User: The target is the RCK C-terminal domain of the uncharacterized transporter RB4869 from Rhodopirellula baltica.

Target sequence: GQSSAEIAESNSIGRRVVRIANPVVSGKRPSDIVAFADSPCQMSRVQREGRWRPTPPDYQFEIGDDVMLVGGASEIRRVSETLGE

Starting binder: MTKKEIEKILKKLKLSKDAKEFHKEMKKYGYPESKIKEGFLTYVFLVVVEKLSAKEALELSIEKGKALKKMAN

Predicted complex (target, then binder):
Amino acid sequence: GQSSAEIAESNSIGRRVVRIANPVVSGKRPSDIVAFADSPCQMSRVQREGRWRPTPPDYQFEIGDDVMLVGGASEIRRVSETLGE
Amino acid sequence: MTKKEIEKILKKLKLSKDAKEFHKEMKKYGYPESKIKEGFLTYVFLVVVEKLSAKEALELSIEKGKALKKMAN
């Protein structure tokens, strides 16, 4: 059975900023990263050079970008670990 | 934000047309109903909290559906 913490976590949607730091994803699109594509997590916005903007459809990761992940806490954690930091 | 809070905001904003469109597009990619409901709550969050347009939020959801269908092949 699920723990109370897991049940509470699955009942909420949040967002987290992640700094792209994993060289494995550099130059790839979010759809090319299985951990992201295979999850319900969304990437709503990206920031490069200090300005946040909606994620463009042809976005490719660069080390040092910040991205805004949206989803459940466990999904965000799993994707964050793949992308960096 | 809890799913109940998102559902309350959904009622207030009357996004029923957008909900039908989202549901139709997600069924097209073979999502089960439980996944469609979960994805729609994220979609509402994108529109209300992240201030994306309904079109932008739908496009992100469609792109994920396309990626999952491609991986299944």
């Amino acid at each position: 059975g699920q723990s109370s913490a897991e049940i509470a976590e699955s009942n909420s949607i949040g967002r987290r900023v992640v700094r792209i730091a994993n060289p494995v994803v550099s130059g790839k699109r979010p759809s090319d990263i299985v951990a992201f594509a295979d999850s319900p997590c969304q990437m709503s916005r990206v920031q490069r050079e200090g300005r946040w903007r909606p994620t463009p459809p042809d976005y490719q990761f660069e080390i040092g970008d910040d991205v805004m992940l949206v989803g459940g806490a466990s999904e965000i954690r799993r994707v964050s670990e793949t992308l960096g930091e | 934000m809890t799913k109940k809070e998102i559902e309350k905001i959904l009622k207030k904003l009357k996004l029923s047309k957008d909900a039908k469109e989202f549901h139709k597009e997600m069924k097209k990619y073979g999502y089960p109903e439980s996944k469609i409901k979960e994805g729609f709550l994220t979609y509402v969050f994108l529109v209300v909290v992240e201030k994306l347009s309904a079109k932008e939020a739908l496009e992100l959801s469609i792109e994920k559906g396309k990626a999952l269908k491609k991986m299944a092949n």

All structures and outcomes here are computed predictions, with nothing measured in a lab. What does L60I do to the binder?

Expert: L60I is predicted to be harmless but brings no gain, so it is not kept. In helix 4, Leu60 only grazes target Gln42, Met43 and Ser44. Isoleucine rests against Gln42 and Ser44, but binder Leu46, Glu50 and Leu52 lose some packing, which may cancel the benefit.

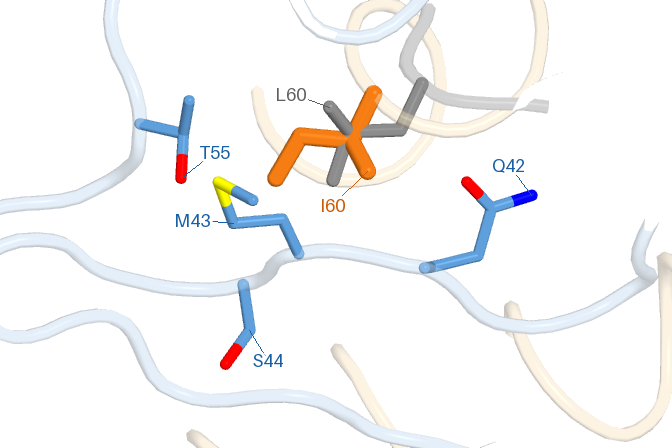
L60I, with the old side chain gray, the new one orange, and target Gln42, Met43, Ser44 and Thr55 blue. These views use one predicted model apiece and draw its polar contacts as dashes; only those that persist from model to model count as bonds in the text.

User: What about L41I?

Expert: L41I leaves the modelled interface about as good as before, and leucine stays. Both isomers merely brush target Ile13 from helix 3.

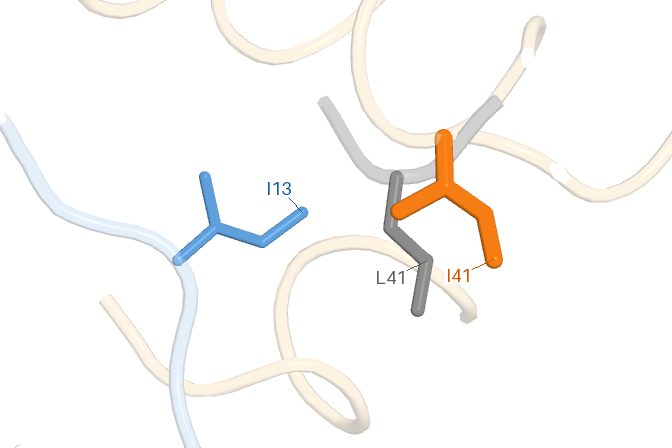
L41I beside target Ile13.

User: How does K64Y fare?

Expert: K64Y is disfavored by the calculation. From helix 4, Lys64 hydrogen-bonds to the backbone of target Phe36, Ser39 and Cys41. Tyrosine packs more widely but keeps only the bond to Ser39. Lysine's ammonium group probably suits this cluster of carbonyls better than a hydroxyl does.

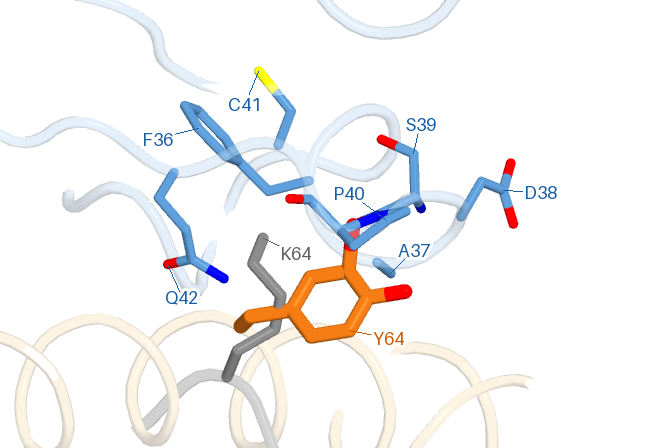
K64Y beside the target stretch from Phe36 to Gln42.

User: And L46K?

Expert: L46K brings a large predicted loss. Leu46, in helix 3, lies against target Gln42, Ser44 and Val70, whereas the variant cannot be placed reliably. Burying a charge against these strands is probably costly.

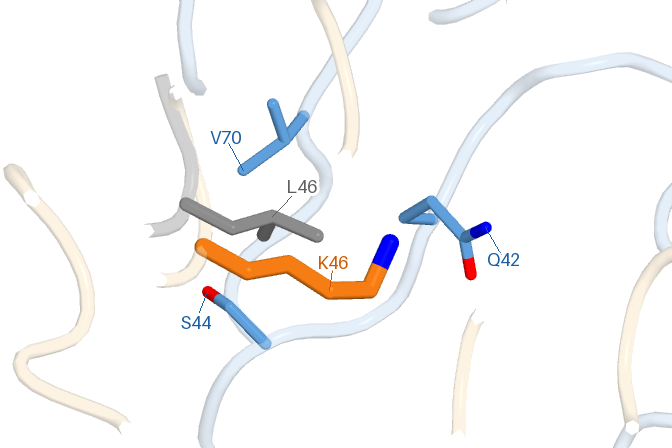
L46K laid onto the earlier design's pose, with target Gln42, Ser44 and Val70.

User: What happens with F45L?

Expert: F45L underperforms in silico. Phe45, in helix 3, covers target Ile13, Gly14, Arg15 and Val70, while leucine reaches only Ile13 and Val70. Binder Lys3 also loses its hydrogen bonds to target Ser10 and Asn11. A broad ring seems to fit better over the space glycine leaves open.

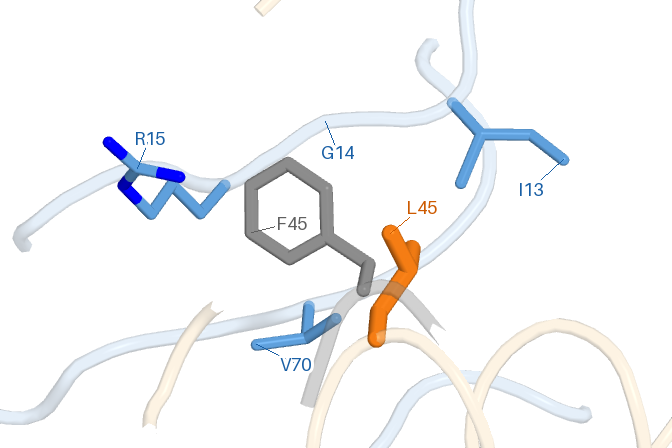
F45L with target Ile13, Gly14, Arg15 and Val70.

User: What does E50F do?

Expert: With E50F, the modelled interface deteriorates sharply. Glu50, in helix 3, forms salt bridges with target Arg15 and Arg45 and hydrogen-bonds to Ser44. A phenyl ring can do neither, which may explain why the variant finds no dependable binding position.

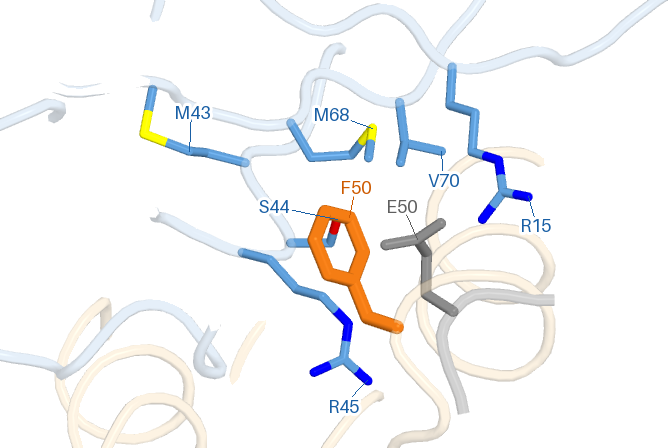
E50F overlaid on the earlier design's pose, near target Arg15, Ser44, Arg45 and Val70.

User: How about F45Y?

Expert: F45Y is predicted to be helpful and gives the best design so far. Tyrosine keeps the ring's contacts with target Ile13, Gly14, Arg15 and Val70, and binder Lys3 now also touches Ile13. No new hydrogen bond appears, so the contacts do not fully explain the gain.

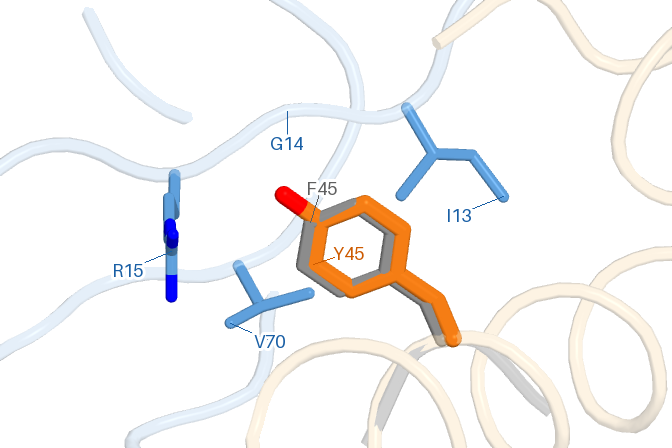
F45Y with target Ile13, Gly14, Arg15 and Val70.

User: What does K64P do on that background?

Expert: K64P is predicted to be very harmful. Proline cannot supply Lys64's hydrogen bonds to the target backbone and probably distorts helix 4 as well. No trustworthy arrangement of the complex emerges.

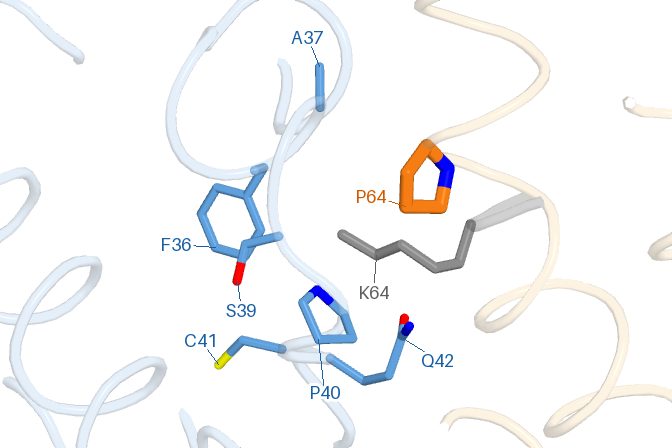
K64P near target Phe36, Ser39, Pro40 and Cys41.

User: And K51E+K64R?

Expert: K51E+K64R is a predicted loss. Binder loop position 51 only skims target Arg45 with either residue. Arg64 keeps the positive charge and the bond to target Ser39, but loses those to Phe36 and Cys41. Charge alone may therefore be insufficient, though the two edits are not separated.

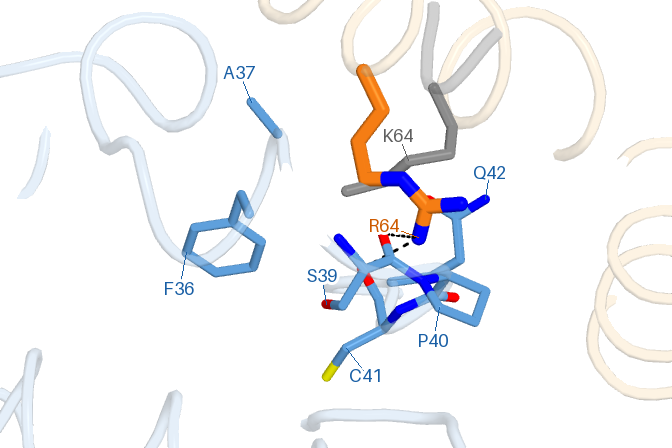
K64R near target Phe36, Ser39, Pro40, Cys41 and Gln42.

User: What comes of E7K+L60K?

Expert: E7K+L60K outperforms the best design so far in silico, and both edits carry forward. Position 7, in helix 1, has no stable target contact before or after. Unlike leucine, Lys60 can donate a hydrogen bond, and does so to the backbone of target Met43. Binder Lys35 gains a salt bridge to target Asp38 and binder Leu41 settles against target Ile13, while binder Lys3 and Leu52 lose packing. Neither edit can be credited alone.

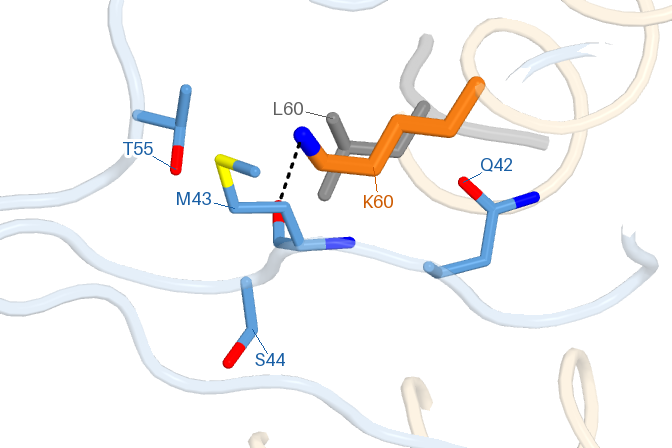
L60K with target Gln42, Met43, Ser44 and Thr55.

User: How does L41D+K64I compare?

Expert: L41D+K64I is strongly disfavored by the calculation. Asp41 gives up leucine's hydrophobic contact with target Ile13, Ile64 loses lysine's bonds to the target backbone, and the binder shifts position. Either edit or both could be responsible.

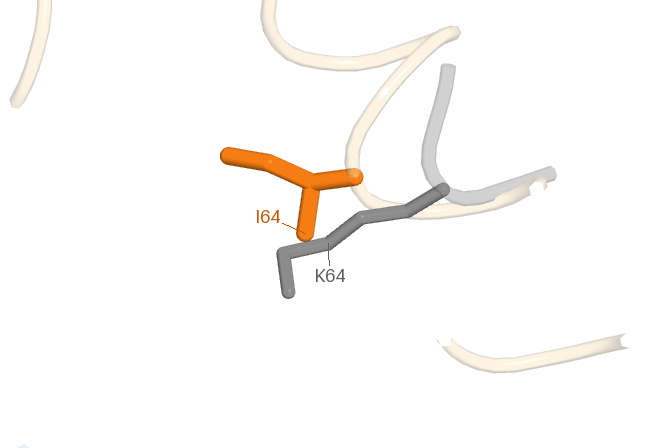
K64I, with the old binder laid onto the new pose and no target residue near enough to draw.

User: What about M71R?

Expert: M71R is predicted to be harmful. Met71, in helix 4, rests on target Asp32, Val34 and Ala37. Arginine trades that for a salt bridge to target Asp38, and binder Leu68 loses contact with target Ala37 and Asp38. Packing seems worth more here than a charge pair.

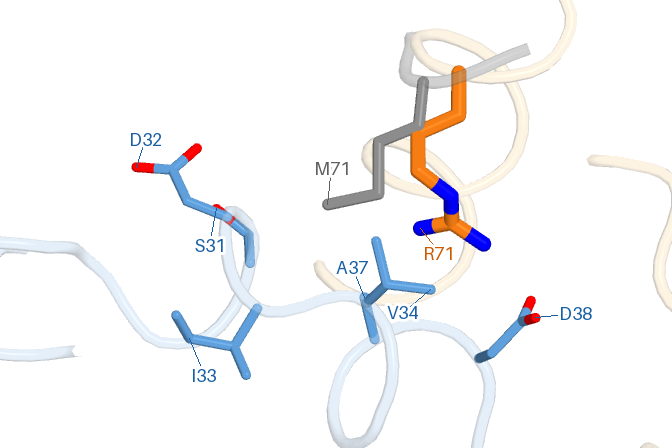
M71R near target Asp32, Val34, Ala37 and Asp38.

User: And E50G+S61L?

Expert: E50G+S61L underperforms badly in silico, leaving the binder's placement uncertain. Glycine removes the carboxylate that pairs with target Arg15 and Arg45, while leucine removes the helix 4 hydroxyl that bonds to target Gln42. The result echoes E50F, although S61L may contribute.

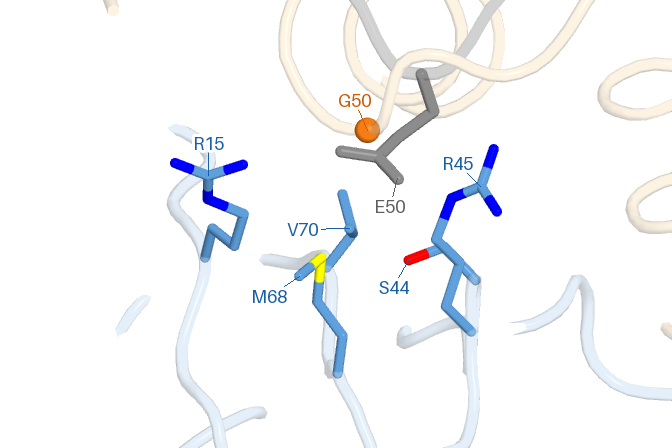
E50G with target Arg15, Ser44, Arg45, Met68 and Val70.

User: What does K64A do?

Expert: The modelled interface deteriorates greatly with K64A. Alanine scarcely reaches target Phe36 and Gln42, lysine's hydrogen bonds vanish, and binder Lys35 loses its salt bridge to target Asp38. Since alanine suits helices, the likely cause is the missing side chain rather than a disturbed fold.

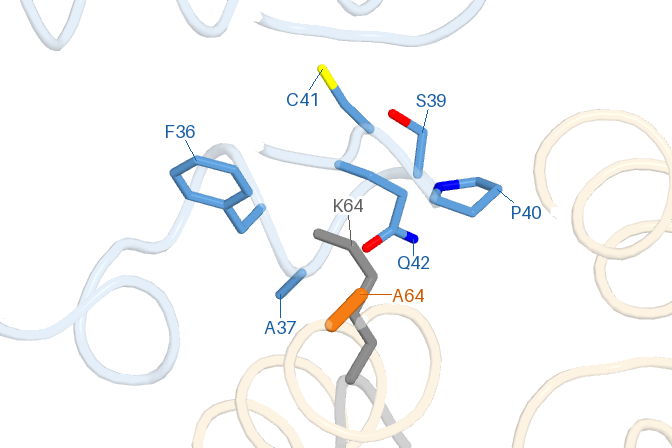
K64A near target Phe36, Ser39, Cys41 and Gln42.

User: How about K3R?

Expert: K3R is neutral in the calculation and is not kept. In helix 1, Lys3 now only brushes target Asn11 and Ser12. Arginine lies against Asn11 and bonds to its backbone, while binder Glu50 loses contact with target Val70, for no net advantage.

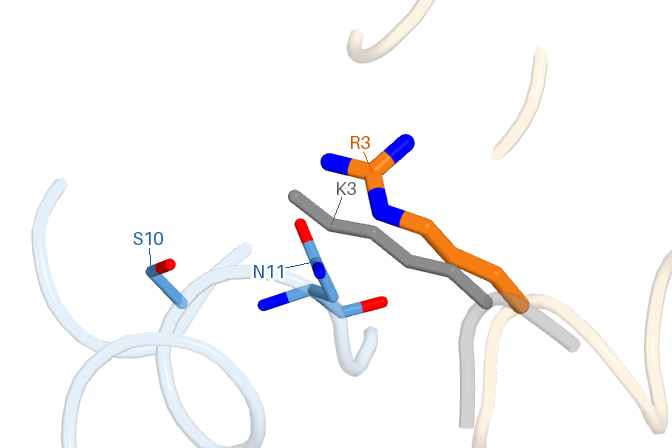
K3R beside target Ser10 and Asn11.

User: What happens with T42I?

Expert: The modelled interface improves with T42I, making this the best design so far. Thr42, in helix 3, touches target Gln42 and Val70, whereas isoleucine reaches Ile13, Pro40, Gln42 and Gly71. The larger, nonpolar side chain probably fills this space better. Binder Lys60 also gains hydrogen bonds to target Gln42 and Thr55, although binder Ser61 loses its bond to Gln42.

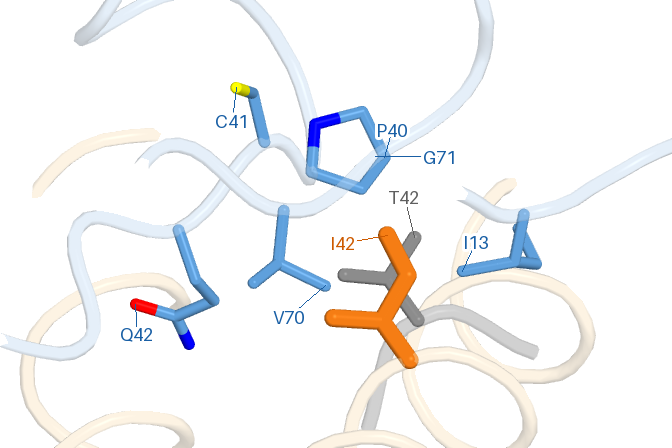
T42I among target Ile13, Pro40, Gln42, Val70 and Gly71.

User: And Y43L?

Expert: Y43L gives a large predicted loss. Neither residue at this helix 3 position has a lasting target contact, yet binder Met1, Lys3 and Ile6 lose contacts with target Asn11 or Ile13, and binder Met1 and Ile9 now meet target Ile7. Tyr43 may support the binder's own fold and so position helix 1.

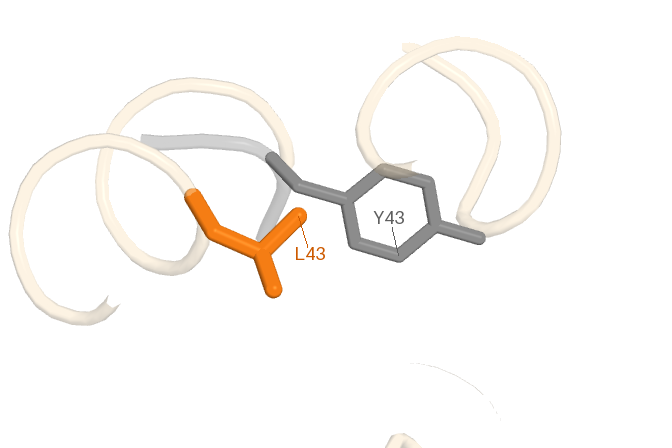
Y43L, with no target residue close enough to show.

User: How does S61M+M71R fare?

Expert: S61M+M71R is heavily disfavored by the calculation. Met61 sits against target Gln42 more fully than serine does, and Arg71 again swaps packing for a salt bridge to target Asp38. Binder Lys35 and Glu38 lose contact with target Pro40. The drop exceeds that of M71R alone, which may implicate Met61, but the background also differs by T42I.

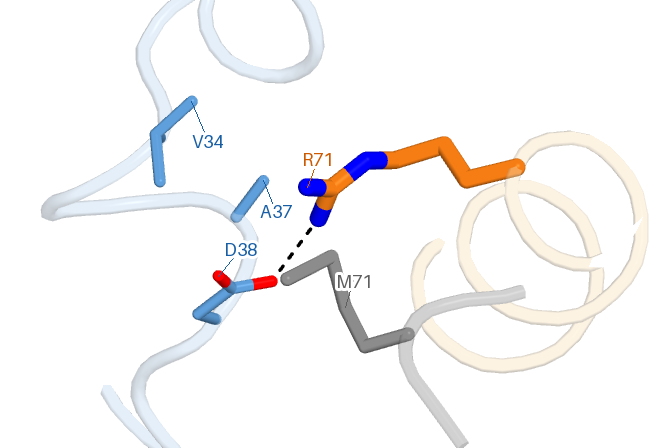
M71R, with the old binder laid onto the new pose, near target Val34, Ala37 and Asp38.

User: Which design comes out best overall?

Expert: The one carrying E7K+T42I+F45Y+L60K, which far outperforms the start in silico and has a confidently predicted interface.

Its sequence is: MTKKEIKKILKKLKLSKDAKEFHKEMKKYGYPESKIKEGFLIYVYLVVVEKLSAKEALEKSIEKGKALKKMAN

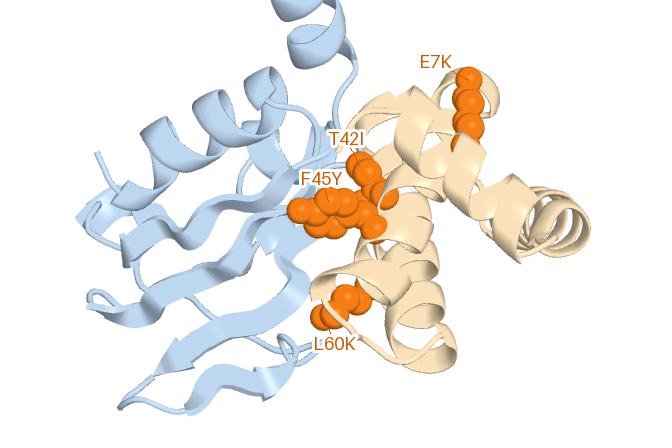
The whole final complex, with the target pale blue, the binder pale orange and the side chains of E7K+T42I+F45Y+L60K as orange spheres.

User: What does this target want from a binder?

Expert: The predictions favor a nonpolar face on helix 3, flanked by specific polar contacts. That face has Ile42 against target Ile13 and Pro40, Leu46 against target Gln42, Ser44 and Val70, and an aromatic ring at 45, preferably tyrosine, over target Ile13 to Arg15. On one side, binder Glu50 pairs with target Arg15 and Arg45. On the other, binder Lys64 bonds to the backbone of target Phe36, Ser39 and Cys41, which no tested replacement matches. Binder Met71 packs beside target Val34 and Ala37, and binder Lys60 is favored at least together with Lys7.

The calculations argue against lysine at binder position 46, removing the acid at 50, replacing Lys64, arginine at 71, and leucine in place of Tyr43, even though that residue has no steady target contact. Conservative swaps at 3 and 41 make little predicted difference.